Interviewer: The target is Ribonuclease P protein component 3 from Methanococcoides burtonii.

Target sequence: MAERSFYDLSIHYVPDGKNTAEELISMAKHLGFAGIGLSNHSTAEGPLKSDGTEGFDIFRTVELVASNPSKLHGLVGKYRNKVDVLAVHGGDEGINRAAVENSNVDILIHPFTPKGSGLNHVLAKSASENNVAIAFDIDSLIMSRGGRRVHSLSHFRDYLALSRKYDVPMLLTSNALSIFGLRAPREIIALAALFGMEKDEAIMALSETPLKIVQKKRHDKNYVCEGVEIFEPSPSVLGDE

Starting minibinder: MSKITKEKVQELIDKYSLEELIDILLNKPLSEKETLLVTFAIAYLKMEFESEEEEENYYKRFEYKMELENKE

Co-folded model of the target and the binder:
């Protein structure tokens, strides 16, 4: 574990969160992360990296909130090529389904609804097929209160069972709104045991799984401008044939 | 509780078992800072440090985070 690289792909900075990107980067480096994803509704464009980030990866994350599936599809289309990590804030059955059925979505966060967990075997199978990770966000455990925290634990246990059964990618993230919500990698891994995640699963959910998300190749981003992609075929295109 | 400190985390660990801390987390009306403190204690108790160096690095990171908290 000492040589494993850990990533927290969903951390909110001003104005969506309480801290500047610089404050969060500094804290994440100190906590031992190899990289983080920074989210801000006001902008999904422009570089976040600076000369002071050598050996530390900064990804642009967006967490999309939509009132219905049609609006969600529009937002995914708008932001897919502007961000490294595209997350959908769930909480409605229609939104949850639209998210896991869209391969341009990387992460579904907060799928639970007033009626229940918000996921079932059909949606879990779709998430697996479309490589959409289910997030286990630490903010729901730390910053929720009373009964909401108990419900979050119960829902996470349901997601874990579904993820194990259908091989859904599992993601751990703080989903923090401030430095208060950021935790060292080993803390997040330890807290994951509260909902029954095994240590090896938690390590992967904070290392290999986020790394796979940021390393996805997106065909359309550079297709017209670079001849290299024309001469280097995508494995996913060949897999359908 | 006005500030989160290493001493306060240690007091919880000395006073409560893991199961008691989980009960406090789930069943007590905790403030935001109290929730952070309790979850630090729970995480510490569940960590299986492989060396004294790893444990020391954890405390250094904890103290640095709390220093930033106190400046705000």

Designer: Every structure and effect on binding here is predicted, not measured.

Interviewer: The first design changes binder Thr35 to Arg and Glu69 to Ile. Thr35 touches target Ile142 and hydrogen-bonds to Arg149; Glu69 touches target Phe180. Is this a better binder?

Designer: No, they're predicted to be on par, so the starting design remains the current lead. Arg35 bonds to Ile142's backbone and Ile69 still meets Phe180, suggesting an even trade.

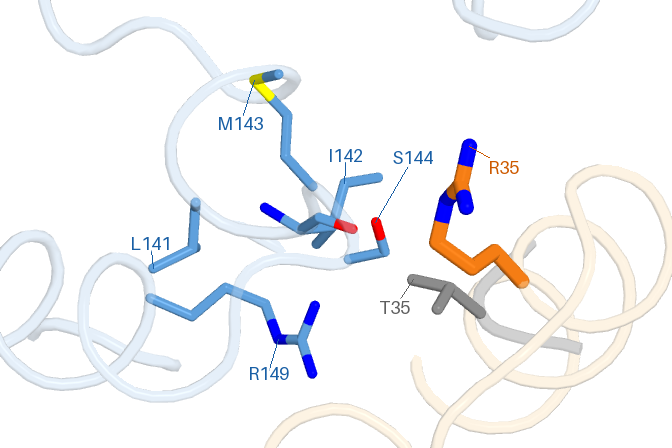
Binder Thr35 (gray) to Arg (orange), with target Leu141 through Ser144 and Arg149 (blue). Each close-up shows one of several predicted models, with close polar atoms joined by dashes; the text follows the consensus of the predictions, so the two can differ.

Interviewer: What happens with binder Phe40 to Glu and Glu72 to Asn? Phe40, on helix 3, lies against target Arg183 and Glu187; Glu72 has no lasting contact.

Designer: Predicted binding stays level, so neither is kept. Glu40 forms a salt bridge with Arg183, perhaps offset by repulsion from Glu187.

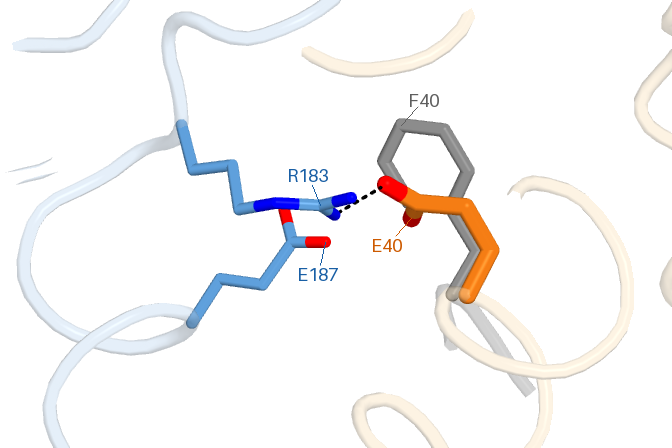
Binder Phe40 to Glu, with target Arg183 and Glu187.

Interviewer: Do binder Lys28 to Ser and Lys46 to Leu reduce affinity? Loop residue Lys28 has no steady partner; Lys46, on helix 3, touches target Ala190.

Designer: No, they raise predicted affinity, and both carry forward. Leu46 meets target Ala190 and Ala193, a nonpolar patch that plausibly prefers leucine to a charge. Ser28 only grazes target Arg149.

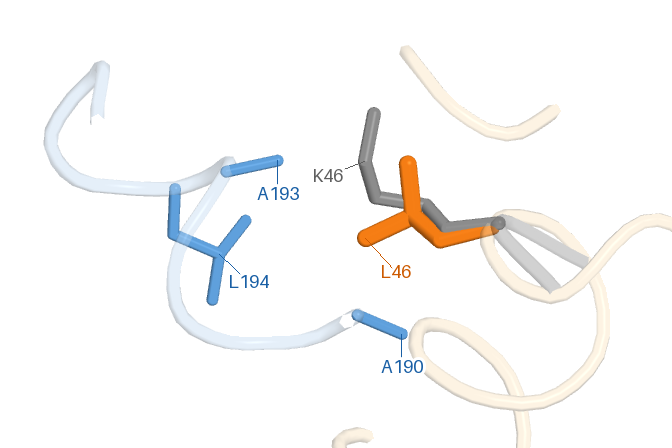
Binder Lys46 to Leu, with target Ala190, Ala193 and Leu194.

Interviewer: Would binder Thr35 to Asn and Leu68 to Tyr make binding weaker or stronger? Thr35 now rests on target Ile142, and loop residue Leu68 on target Met27.

Designer: Stronger, by prediction, making this the current lead. Asn35 hydrogen-bonds to target Arg149, while Tyr68 spans target Met27 and Ile179. The polar bond, the ring's broader coverage or both could help.

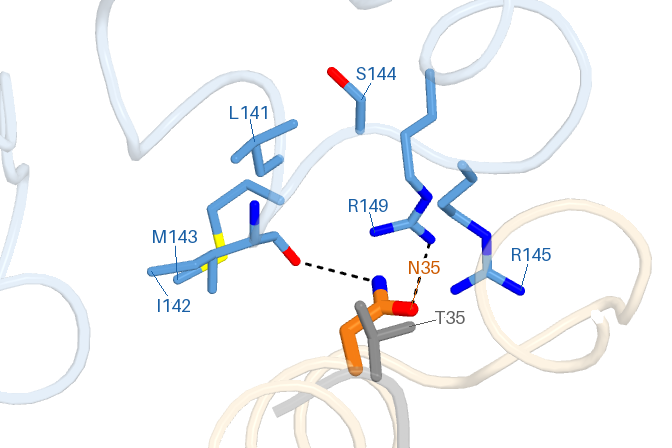
Binder Thr35 to Asn, with target Leu141 through Arg145 and Arg149.

Interviewer: Take binder Leu26 to Gln and Lys65 to Val. Leu26, on helix 2, touches target Val150 and Leu153. Lys65, on helix 4, touches target Met27, Leu31 and Ile179, and bonds to Leu182's backbone near Arg183. Is this design better?

Designer: Yes, it's predicted to bind better, and both stay. Gln26 retains Leu153, and Val65 retains Met27 and Leu31. Removing a positive charge beside Arg183 may relieve repulsion. Binder Glu32 also gains a hydrogen bond to target Ser178 and, with binder Lys33, settles against target Phe180.

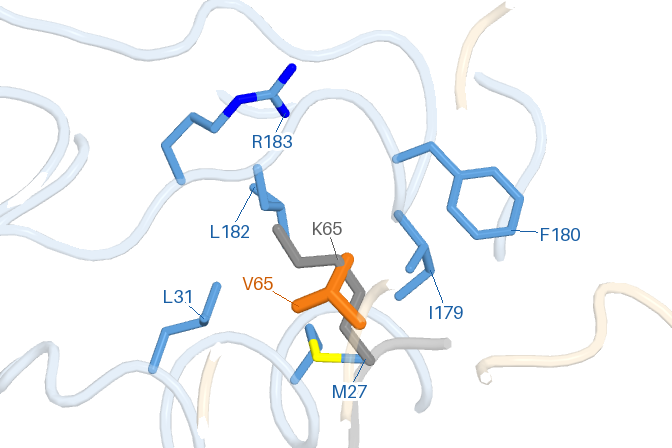
Binder Lys65 to Val, with target Met27, Leu31, Ile179, Phe180, Leu182 and Arg183.

Interviewer: What happens with binder Gln26 to Asp and Arg61 to Tyr? Gln26 touches target Leu153; Arg61, on helix 4, hydrogen-bonds to target Leu31's backbone.

Designer: Modelled binding deteriorates, so both are dropped. Asp26 meets target Val150 instead. Tyr61 touches target His30, Leu31 and Ala184 without that backbone bond, whose loss may contribute.

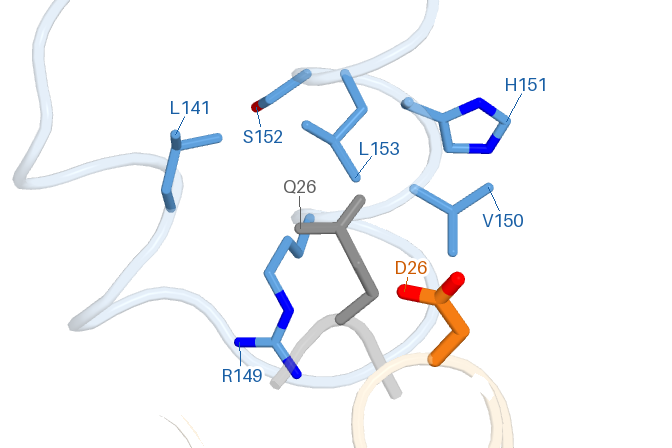
Binder Gln26 to Asp, with target Leu141 and Arg149 through Leu153.

Interviewer: Do binder Gln10 to Glu and Leu36 to Ile reduce affinity? Gln10, on helix 1, has no stable contact; Leu36, on helix 3, meets target Phe180 and Arg183.

Designer: Yes, predicted affinity falls sharply, and the current lead stands. Ile36 touches target Met143 and Phe180, and the binder shifts. Glu10 makes no lasting contact, so I suspect isoleucine's branching near the backbone, though that isn't isolated.

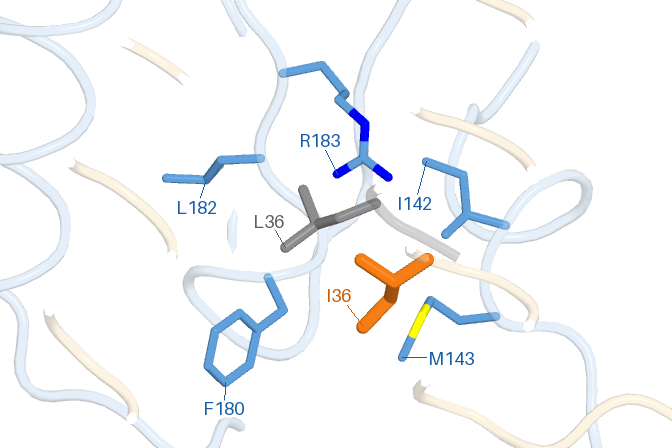
Binder Leu36 to Ile, with target Ile142, Met143, Phe180, Leu182 and Arg183.

Interviewer: Would the binder loop mutations Phe49 to Trp and Tyr68 to Asn make binding weaker or stronger? Phe49 brushes target Arg186. Tyr68 hydrogen-bonds to target Glu23 and covers Met27, Ile179 and Phe180.

Designer: Much weaker, by prediction; neither stays. Trp49 finds no steady partner, and Asn68 keeps only Ile179 and Phe180, probably lacking tyrosine's reach.

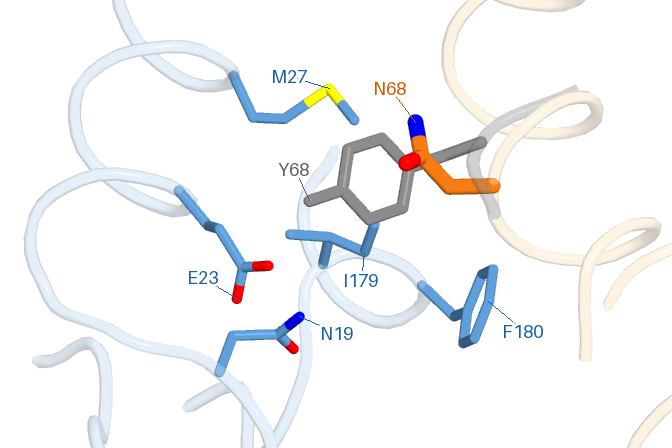
Binder Tyr68 to Asn, with target Asn19, Glu23, Met27, Ile179 and Phe180.

Interviewer: Consider binder Asn35 to Phe and Glu50 to Ile. Asn35 now sits against target Ile142, bonding to its backbone; loop residue Glu50 has no regular contact. Is this better?

Designer: No, it's predicted to be far poorer and is discarded. Its placement is too uncertain to read contacts, although phenylalanine's side chain cannot supply that hydrogen bond.

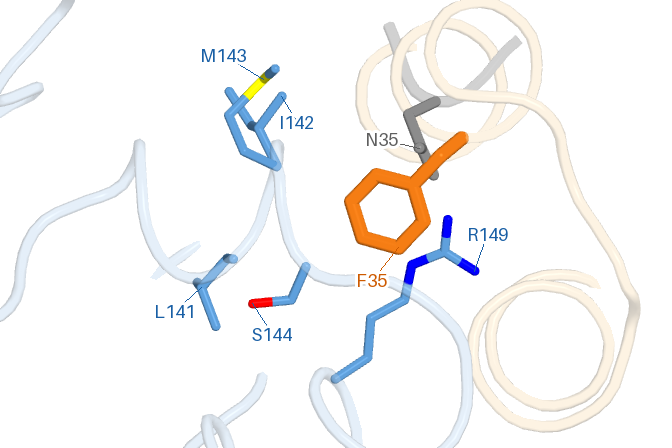
Binder Asn35 to Phe, the old binder overlaid on the new pose, with target Leu141 through Ser144 and Arg149.

Interviewer: What happens with binder Asn35 to Trp and Arg61 to Gln? The existing residues bond to the backbones of target Ile142 and Leu31, respectively.

Designer: Computed binding deteriorates greatly, so neither is kept. The binder moves, Trp35 bonds to target Leu141's backbone, and Gln61 touches Leu31 without bonding. Arginine seems tolerated at 35, so rigid aromatic bulk may matter more than length.

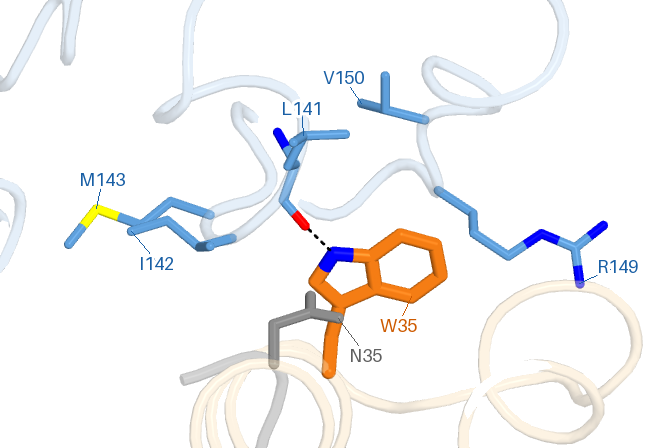
Binder Asn35 to Trp, the old binder overlaid on the new pose, with target Leu141 through Met143, Arg149 and Val150.

Interviewer: Do binder Gln26 to Leu and Leu36 to Phe reduce affinity? Gln26 contacts target Leu153; Leu36 contacts target Phe180 and Arg183.

Designer: Yes, predicted affinity falls steeply, and both are dropped. Leu26 adds target Arg149 and Val150, but Phe36 loses Phe180, and binder Thr39 and Phe40 lose hydrogen bonds to target Glu187. The ring may disturb how helix 3 sits.

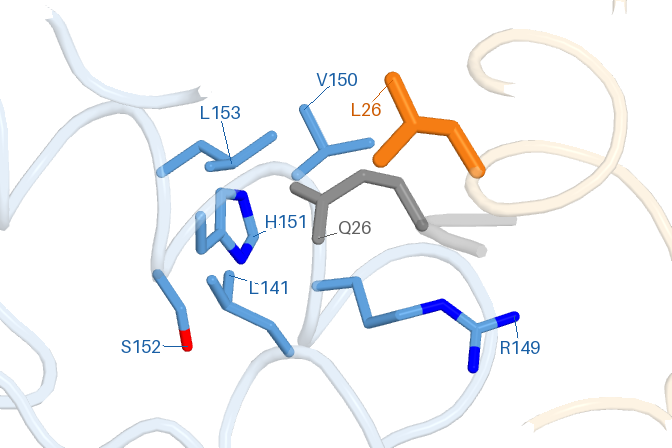
Binder Gln26 to Leu, with target Leu141 and Arg149 through Leu153.

Interviewer: Would binder Glu32 to Trp and Glu54 to Asp make binding weaker or stronger? Glu32, on helix 3, hydrogen-bonds to target Ser178 and touches Phe180. Glu54, on helix 4, lies against target Arg186 in a salt bridge.

Designer: Weaker, by prediction, so neither carries forward. Trp32 reaches target Met143, Phe180, Asp240 and Glu241 but gives up the Ser178 bond. The shorter Asp54 keeps the bridge without the packing. Either loss might outweigh the added contacts.

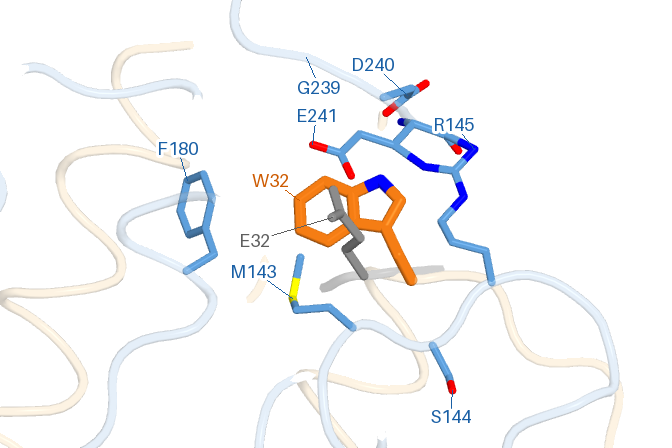
Binder Glu32 to Trp, the old binder overlaid on the new pose, with target Met143 through Arg145, Phe180 and Gly239 through Glu241.

Interviewer: Does pairing binder Gln26 to Leu with Glu54 to Asp give a better design? Gln26 touches target Leu153, and Glu54 pairs with target Arg186.

Designer: No, it's a much poorer binder in the prediction, leaving the current lead unchanged. Asp54 retains only the salt bridge. Leu26 again adds Arg149 and Val150, yet binder Glu32 loses its bond to target Ser178. Both leucine reversions share that loss, hinting that Gln26 helps indirectly.

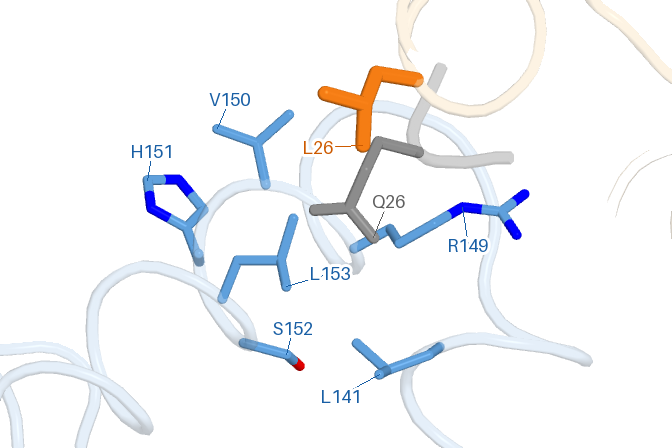
Binder Gln26 to Leu, with target Leu141 and Arg149 through Leu153.

Interviewer: What happens with binder Thr39 to Lys and Glu54 to Tyr? Thr39, on helix 3, hydrogen-bonds to target Arg183 and Glu187 and touches Leu191; Glu54 forms the salt bridge with target Arg186.

Designer: Predicted binding deteriorates severely, and both are discarded. No reliable placement emerges, so contacts can't explain it. Lysine might crowd the site or repel Arg183, and uncharged tyrosine cannot form a salt bridge.

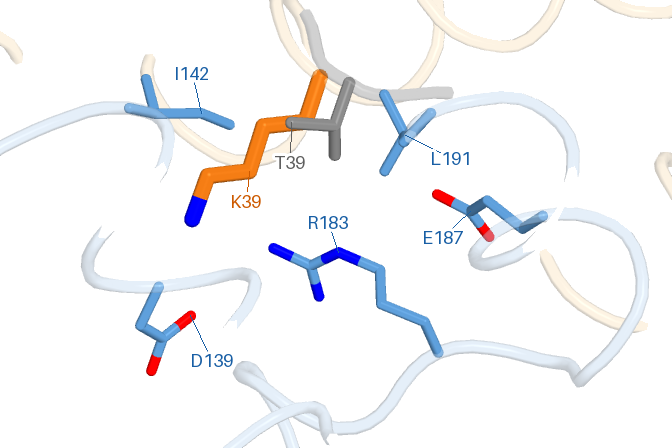
Binder Thr39 to Lys, with target Asp139, Ile142, Arg183, Glu187 and Leu191.

Interviewer: Which design is best overall?

Designer: The one carrying Leu26 to Gln, Lys28 to Ser, Thr35 to Asn, Lys46 to Leu, Lys65 to Val and Leu68 to Tyr. It's predicted to bind far better than the start, with a confidently modelled interface.

Final sequence: MSKITKEKVQELIDKYSLEELIDILQNSPLSEKENLLVTFAIAYLLMEFESEEEEENYYKRFEYVMEYENKE

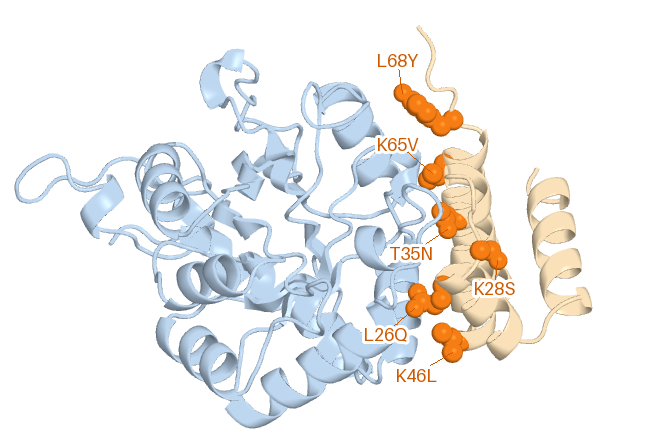
The whole final complex, with the target pale blue, the binder pale orange and the mutated side chains as orange spheres.

Interviewer: What does this target want from a binder?

Designer: The mutations come in pairs, so individual preferences are inferences. On binder helix 3, the predictions favor Glu32 bonding to target Ser178, a compact polar Asn35 at target Ile142, Leu36 against target Phe180, and Thr39's small hydroxyl between target Arg183 and Glu187. Nonpolar binder Ile42, Ala43 and Leu46 cover target Ala190, Leu191 and Leu194.

Elsewhere, they favor a neutral polar Gln26 by target Leu153, acidic Glu54 at target Arg186, Arg61 bonding to target Leu31's backbone, uncharged Val65 on target Met27, and Tyr68's ring reaching from target Phe180 to Glu23. They discourage aromatics at binder positions 32 and 35, reshaping Leu36, lysine at 39, and trading hydrogen bonds for extra bulk.